# Reading a nanobody interface with an acyl carrier protein

The target is an acyl carrier protein from Pseudonocardiaceae, possibly one domain of a longer chain.

Target sequence: MEDQVERIRAVISRVLGVEPERVGPDTSFLAELGADSMMLIELLANLEIEYDIEVDESELAHLVDLRSVLDVLARARQA

Starting nanobody (VHH), 122 residues: EVQLVESGGGLVQPGRSLTLSCAASGFVSSDDVMGWYRQAPGKQRELVAVINSRGAYYADSVKGRFTISRDNAKNSIYLQMNSLRPEDTALYYCALTAFRSDGTDGEVDTYWGQGTQVTVSS

Predicted complex (target, then binder):
């Protein structure tokens, strides 16, 4: 059983250009990891590709930390 | 309120080039993200390229062929599309995404243009 959390952490690490160890469940992408709004758009696009899903653009507001990303993906995959 | 007007679409042969333009009106911040999305018939809308004050991002399918640029004085972006393929055929939308605040609130507004058609066919 591969940990889905680690897969998603790797995507976040790659898009934001930070080491995976810096991506904690409550670590803010913008406040703590130096992300900007374009990187969040990149992140959404990369997650859609990774999981072959469509995520509503309103969910951009929820891409704020690892835990929130997991919640967004759970909602999109249940649709 | 922001309005976006695209232009530059058309019918071209494979291997040719087109330049799309998008002019924004209304209140536009330099930190707003502008870009291009496209939707082919029967497919979901997909990101093509986005740009802000710090850089640009491209979908893998267009890297090396498309270039996004920005003219802040005109509140305009451009998409230079080289080496066009039939798979690039789509309705291309200009978009502007404004985040309400930096890192403290998740509110996001996205504004869309009407779309400009690009058709790549022999």
């Amino acid at each position: 059983m591969e940990d889905q959390v680690e897969r998603i952490r790797a995507v976040i690490s790659r898009v934001l250009g930070v080491e995976p160890e810096r991506v904690g469940p409550d670590t803010s992408f913008l406040a703590e990891l130096g992300a900007d709004s374009m990187m969040l758009i990149e992140l959404l696009a990369n997650l859609e590709i990774e999981y072959d899903i469509e995520v509503d653009e309103s969910e951009l507001a929820h891409l704020v930390d690892l835990r929130s990303v997991l919640d967004v993906l759970a909602r999109a995959r249940q649709a | 309120e922001v309005q976006l007007v695209e232009s530059g679409g058309g019918l071209v042969q494979p291997g040719r080039s087109l330049t799309l333009s998008c002019a924004a009106s209304g209140f536009v911040s330099s930190d707003d993200v502008m870009g291009w999305y496209r939707q082919a018939p029967g497919k979901q809308r997909e990101l093509v390229a986005v740009i802000n004050s710090r850089g640009a991002y491209y979908a893998d399918s267009v890297k090396g062929r498309f270039t996004i640029s920005r003219d802040n004085a005109k509140n305009s972006i451009y998409l230079q599309m080289n080496s066009l393929r039939p798979e690039d055929t789509a309705l291309y939308y200009c978009a502007l995404t404004a985040f309400r605040s930096d890192g403290t609130d998740g509110e996001v507004d996205t504004y869309w243009g009407q779309g400009t058609q690009v058709t790549v066919s022999s």

The site is mostly helical. One stretch of the target, D36 to N46, mixes acidic side chains with hydrophobic ones such as M38 and I41. Another, D52 to V64, includes E57, L60 and A61. Numbering is sequential along each chain and follows no antibody scheme.

All structures and effects here come from computation, not experiment. Each trial makes one replacement in the running best, which at first is the starting nanobody.

## 1. G to R at position 55

Should you worry that G to R at position 55 might wreck binding?

Prediction: No, it should enhance it.

In the binder's CDR2, G55 only grazes target M38. Arginine rests against M38 and forms salt bridges with target D36 and E42, although binder R54 stops packing against D36. A long side chain with a positive tip seems well suited to a methionine flanked by acids. R55 is carried forward.

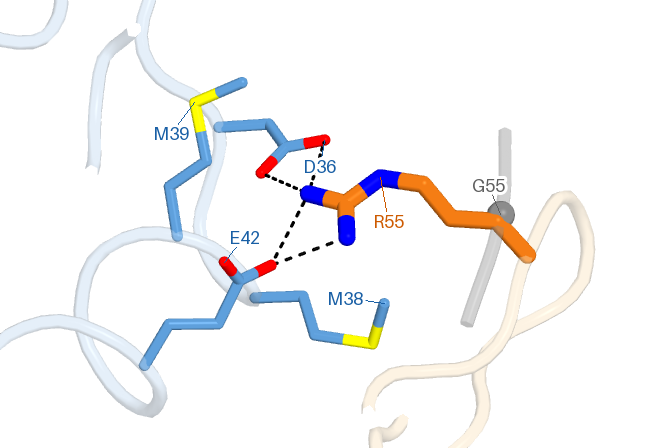
G to R at position 55, with the old side chain gray, the new one orange, and target D36, M38, M39 and E42 blue. In every panel, a dashed line is a polar contact in that particular model; some don't hold up in repeat predictions, and the text doesn't count them.

## 2. V to E at position 33

Is binding worse or better with V to E at position 33?

Prediction: Far worse.

Binder V33, in CDR1, sits against target M38 and I41. With glutamate, the complex cannot be modelled reliably, plausibly because burying a charge against hydrophobic side chains is costly. V33 stays.

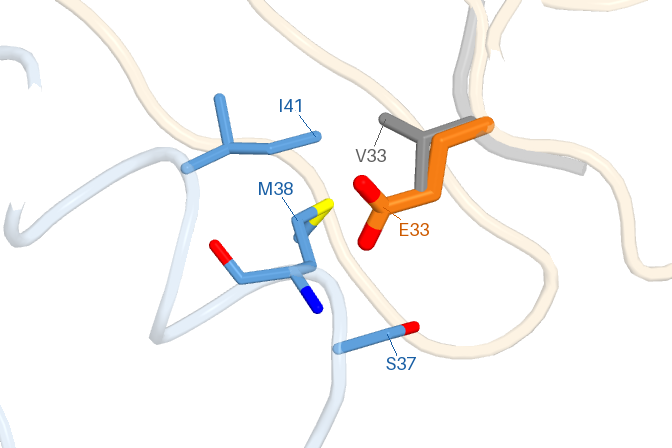
V to E at position 33, overlaid on the earlier pose beside target S37, M38 and I41.

## 3. R to N at position 55

Is it true that R to N at position 55 would leave binding unaffected?

Prediction: No, binding would drop sharply.

Binder R55 pairs with target D36 and E42. Asparagine is neutral and shorter, so it cannot supply those salt bridges, which may be why no dependable binding arrangement emerges. R55 stays.

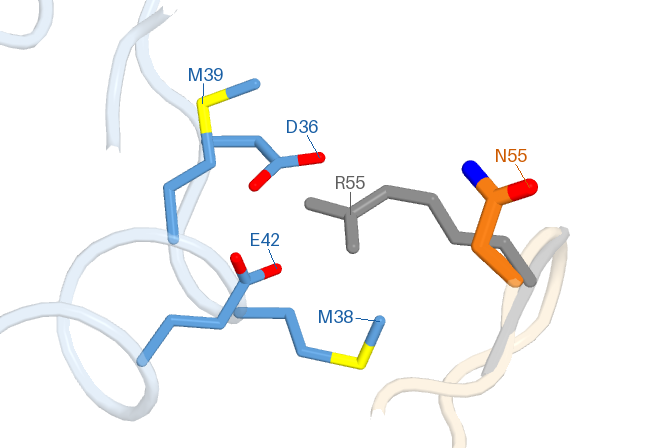
R to N at position 55, overlaid on the earlier pose beside target D36, M38, M39 and E42.

## 4. V to L at position 108

Would ordering V to L at position 108 give you a better binder?

Prediction: No, a much worse one.

In the binder's CDR3, V108 lies against target L60 and A61. Leucine is also hydrophobic, yet the variant's placement becomes uncertain. Its extra length and different branching may not fit here. V108 stays.

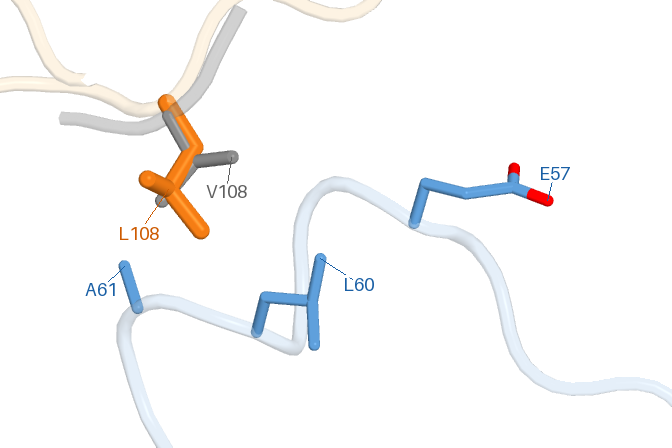
V to L at position 108, overlaid on the earlier pose beside target E57, L60 and A61.

## 5. R to Y at position 54

After R to Y at position 54, does the nanobody bind more or less avidly?

Prediction: Far less avidly, it seems.

Binder R54, in CDR2, makes a salt bridge with target D36. The tyrosine variant has no trustworthy bound model, suggesting that positive charge beside this acid matters. R54 stays.

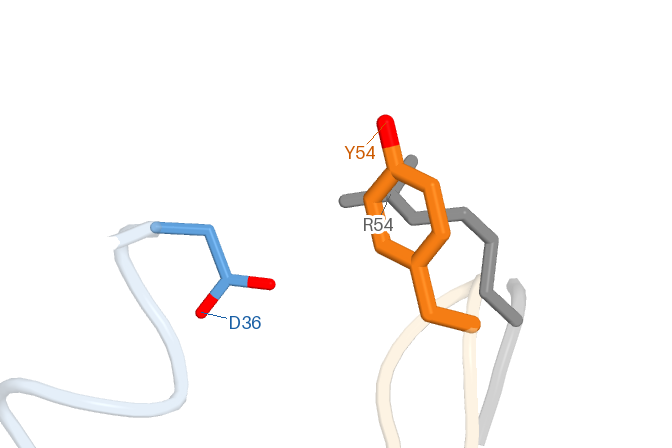
R to Y at position 54, overlaid on the earlier pose beside target D36.

## 6. R to Y at position 55

Relative to the running best, does R to Y at position 55 make a tighter or a looser binder?

Prediction: Much looser.

Tyrosine could in principle cover target M38 as arginine does, but it has no charge to offer target D36 and E42. That probably explains why the variant finds no convincing fit. R55 stays.

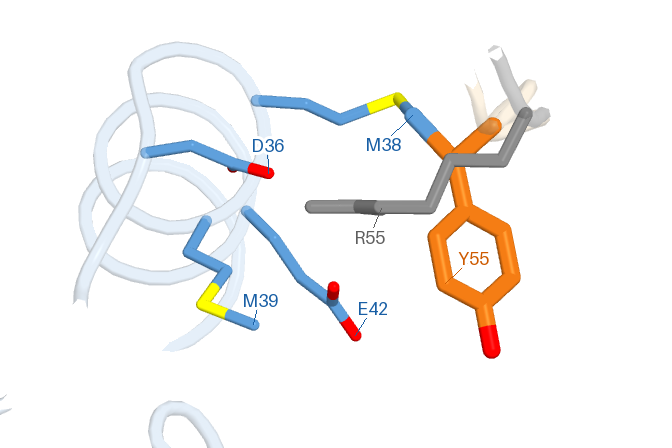
R to Y at position 55, with target D36, M38, M39 and E42.

## 7. V to W at position 108

Is there reason to fear that V to W at position 108 might spoil binding?

Prediction: Yes, binding is expected to worsen greatly.

Tryptophan puts a large ring system where valine meets target L60 and A61, and the bound orientation is left in doubt. Together with the leucine result, this suggests limited room. V108 stays.

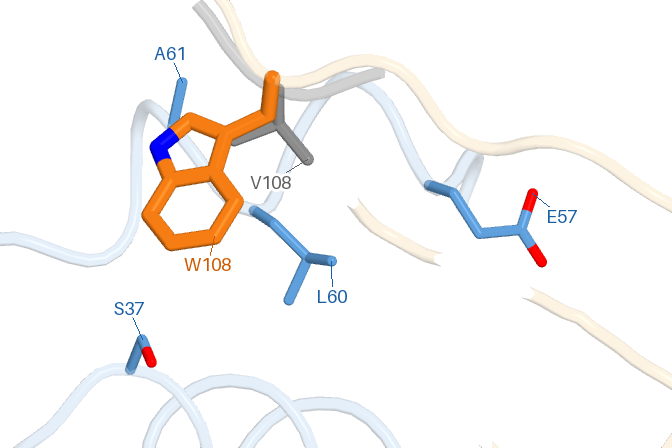
V to W at position 108, overlaid on the earlier pose beside target S37, E57, L60 and A61.

## 8. V to A at position 50

Does binding get worse or better with V to A at position 50?

Prediction: Neither; it is about the same.

Binder V50, in CDR2, contacts target M38 and I41. Alanine only brushes M38, and the hydrogen bond from binder Y57 to target N46 also disappears. The contacts do not explain why these losses cost so little. With no clear gain, V50 stays.

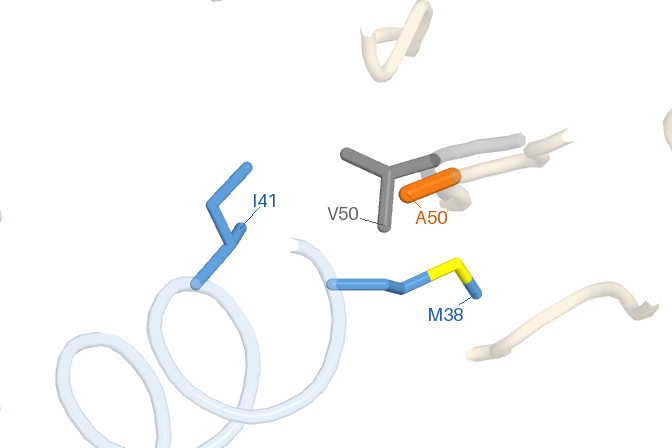
V to A at position 50, with target M38 and I41.

## 9. F to Q at position 99

Would F to Q at position 99 leave binding as it is?

Prediction: No, binding would fall steeply.

Binder F99, in CDR3, sets its ring against target S37, I41 and L60. Flexible, polar glutamine is probably a poor substitute on this largely hydrophobic patch, and it yields no reliable complex. F99 stays.

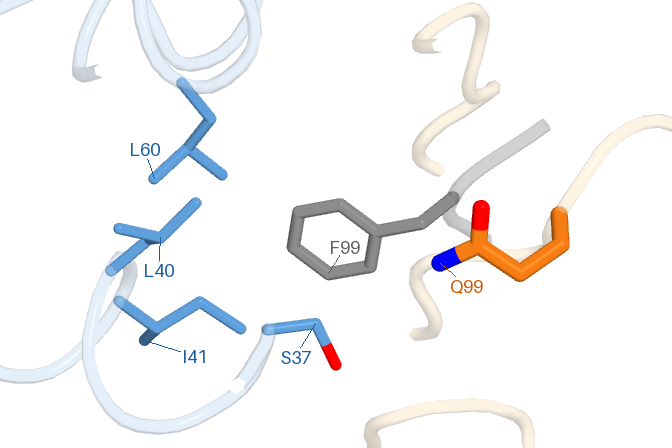
F to Q at position 99, overlaid on the earlier pose beside target S37, L40, I41 and L60.

## 10. F to L at position 99

Would you get a better binder by ordering F to L at position 99?

Prediction: No, a far worse one.

Leucine keeps the position hydrophobic, but this variant cannot be placed with confidence either. The fit against target S37, I41 and L60 may depend on the size and flatness of the ring. F99 stays.

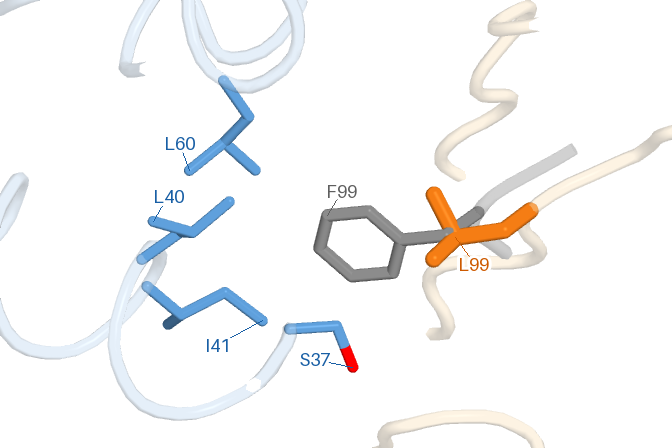
F to L at position 99, overlaid on the earlier pose beside target S37, L40, I41 and L60.

## 11. T to V at position 110

With T to V at position 110, is the target bound more or less avidly?

Prediction: More avidly, it seems.

Binder T110, in CDR3, hardly reaches target E57, whereas valine settles against it. The replacement trades a hydroxyl for a methyl at nearly the same size. Glutamate has a nonpolar stem below its charged tip, which may be what valine favors. V110 is carried forward.

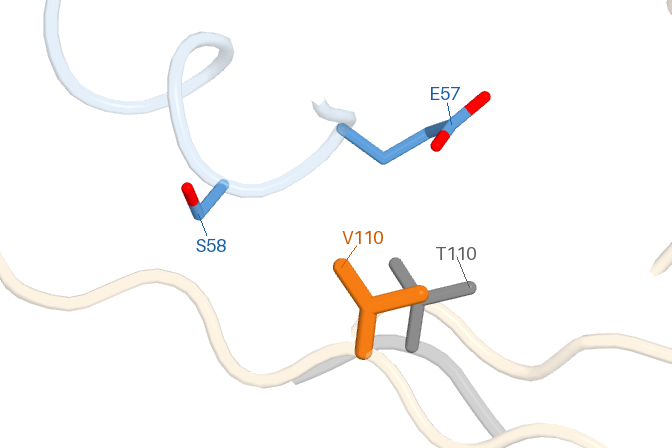
T to V at position 110, with target E57 and S58.

## 12. T to F at position 97

Is the variant with T to F at position 97 a tighter or a looser binder than the running best?

Prediction: Tighter.

Binder T97, in CDR3, contacts target I41. Phenylalanine keeps that contact and extends to target E57 and L60, spanning both stretches of the site. Meanwhile, binder F99 loses its packing with target L60, and binder V108 with target A61. The ring's broader coverage apparently outweighs those losses. F97 is carried forward.

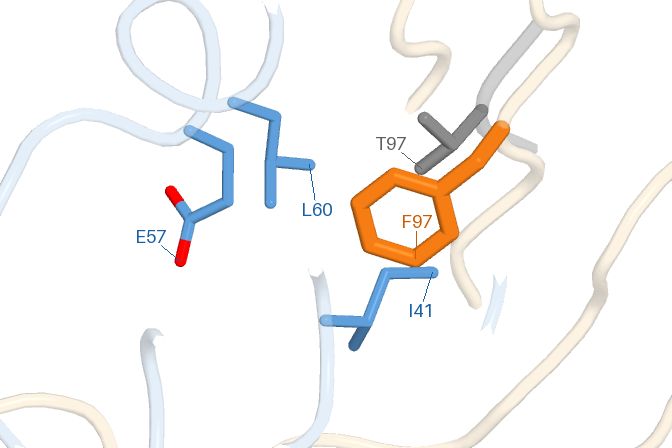
T to F at position 97, with target I41, E57 and L60.

## 13. R to F at position 55

Should you be concerned that R to F at position 55 might ruin binding?

Prediction: Yes, binding should worsen greatly.

Phenylalanine gives up the salt bridges to target D36 and E42 and merely skims target M38. Binder R54 loses its own salt bridge to D36 too, so the damage likely extends beyond the replaced residue. R55 stays.

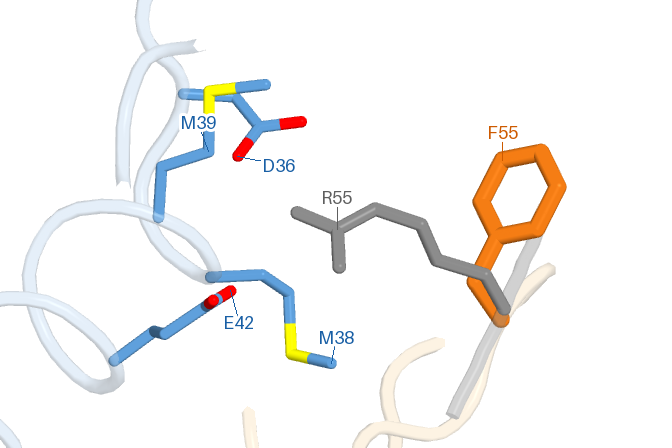
R to F at position 55, with target D36, M38, M39 and E42.

## 14. F to D at position 99

Is binding worse or better with F to D at position 99?

Prediction: Much worse.

Binder F99 now lies against target S37 and I41. Aspartate gives no credible bound structure. Like glutamine and leucine it lacks the ring, and its negative charge may be a further liability near an acidic target. F99 stays.

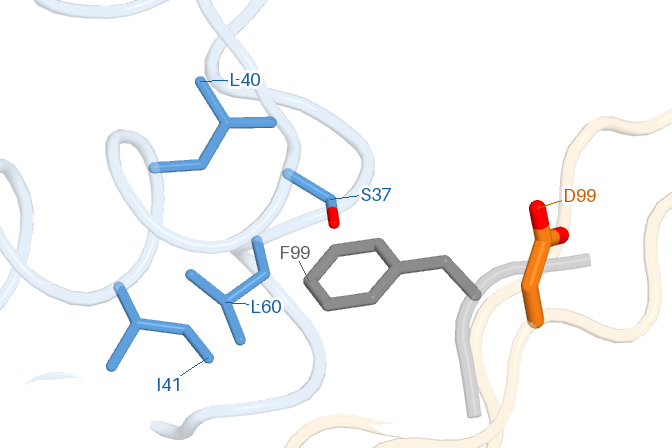
F to D at position 99, overlaid on the earlier pose beside target S37, L40, I41 and L60.

## 15. I to W at position 51

Is it true that I to W at position 51 would make no difference to binding?

Prediction: No, binding would drop substantially.

Binder I51, in CDR2, has only marginal contact with target M38, so the contacts do not explain why tryptophan leaves the complex uncertain. This position usually faces a nanobody's core, where extra bulk could distort the loop. I51 stays.

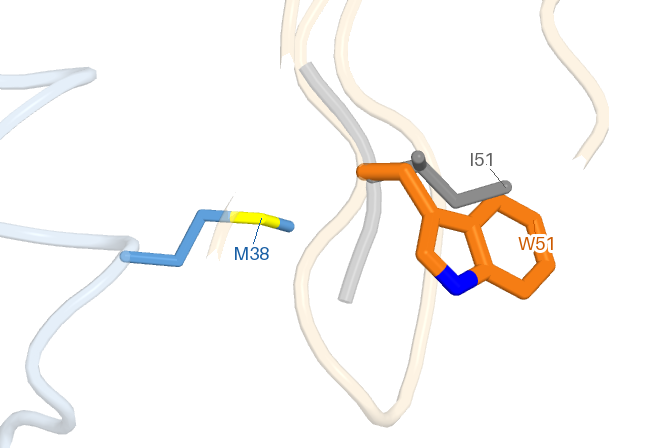
I to W at position 51, overlaid on the earlier pose beside target M38.

## 16. V to Y at position 50

Would ordering V to Y at position 50 improve on the binder you have?

Prediction: No, it would give a far worse binder.

Valine fits against target M38 and I41, while tyrosine produces no well-defined binding mode. Since alanine is tolerated, crowding by the larger side chain is a likely cause. V50 stays.

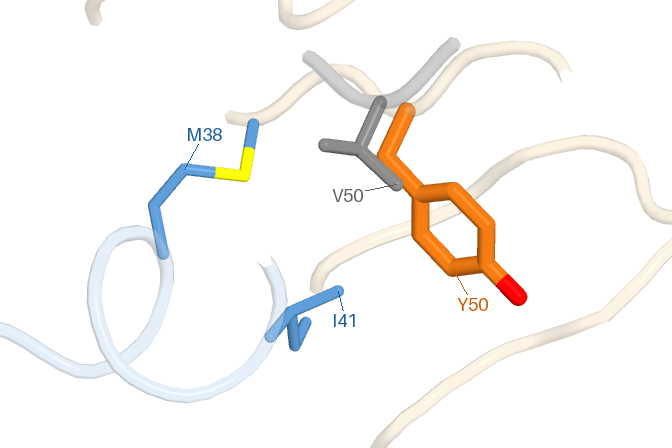
V to Y at position 50, with target M38 and I41.

## 17. R to K at position 55

After R to K at position 55, does the nanobody hold the target more or less avidly?

Prediction: Much less avidly, it seems.

Lysine keeps the salt bridge to target D36 and the packing against M38, but loses the bridge to target E42. Positive charge alone appears insufficient: arginine's broad guanidinium group can probably span the acids in a way lysine's amine cannot. R55 stays.

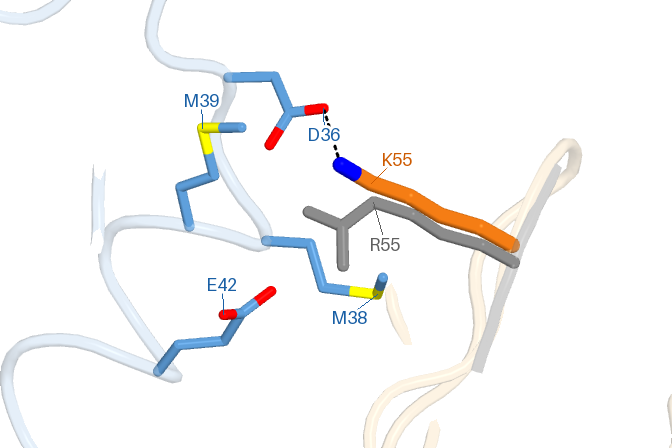
R to K at position 55, with target D36, M38, M39 and E42.

## 18. G to I at position 106

Compared with the running best, does G to I at position 106 give a tighter or a looser binder?

Prediction: Tighter.

Binder G106, in CDR3, just brushes target A61. Isoleucine approaches target L30, L40, A61 and V64, though all only lightly, so the contacts do not fully explain the gain. It may loosely cover this hydrophobic patch or stiffen the loop. I106 is carried forward.

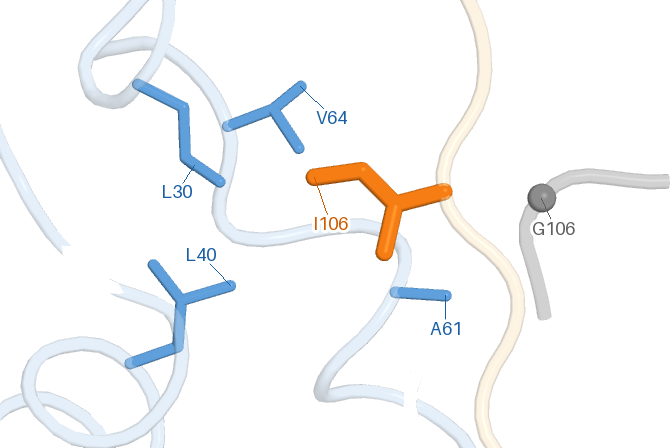
G to I at position 106, with target L30, L40, A61 and V64.

## The resulting design

The overall best combines G to R at position 55, T to F at position 97, G to I at position 106 and T to V at position 110. It is predicted to bind far better than the start, and its interface is modelled with confidence.

Final sequence: EVQLVESGGGLVQPGRSLTLSCAASGFVSSDDVMGWYRQAPGKQRELVAVINSRRAYYADSVKGRFTISRDNAKNSIYLQMNSLRPEDTALYYCALFAFRSDGTDIEVDVYWGQGTQVTVSS

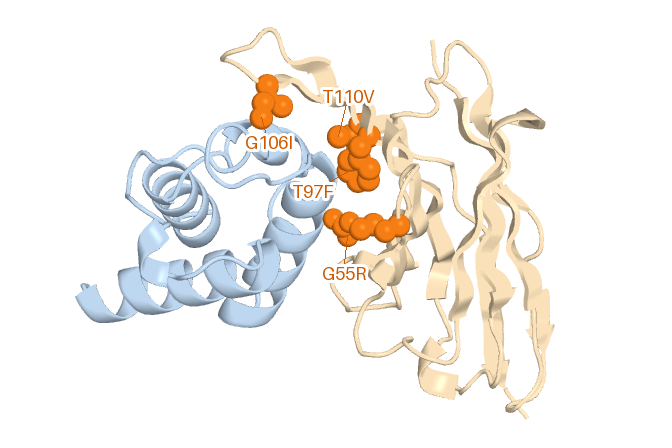
The whole final complex, with the target pale blue, the binder pale orange and the side chains that differ from the start as orange spheres.

## What this target wants from a binder

At target D36 and E42, the predictions favor arginine at binder position 55, well ahead of lysine, asparagine, tyrosine or phenylalanine. They also prefer arginine to tyrosine at position 54, although its salt bridge is not among the final modelled contacts.

Across target M38, I41 and L60, they favor hydrophobic side chains of suitable size on the binder: valine at 33, valine or alanine at 50, and phenylalanine at 97 and 99. Valine at 110 suits target E57, and isoleucine is preferred to glycine at 106.

The final model adds supporting contacts that no trial tests directly. Binder Y57 meets target E42 and N46, binder R45 and W112 engage target E57, and binder Q44, L47 and N52 rest against target E54, A45 and M38, respectively.

The predictions argue against acids at binder positions 33 and 99, against removing the ring at 99, and against added bulk at 50, 51 and 108, even a step as small as valine to leucine at 108.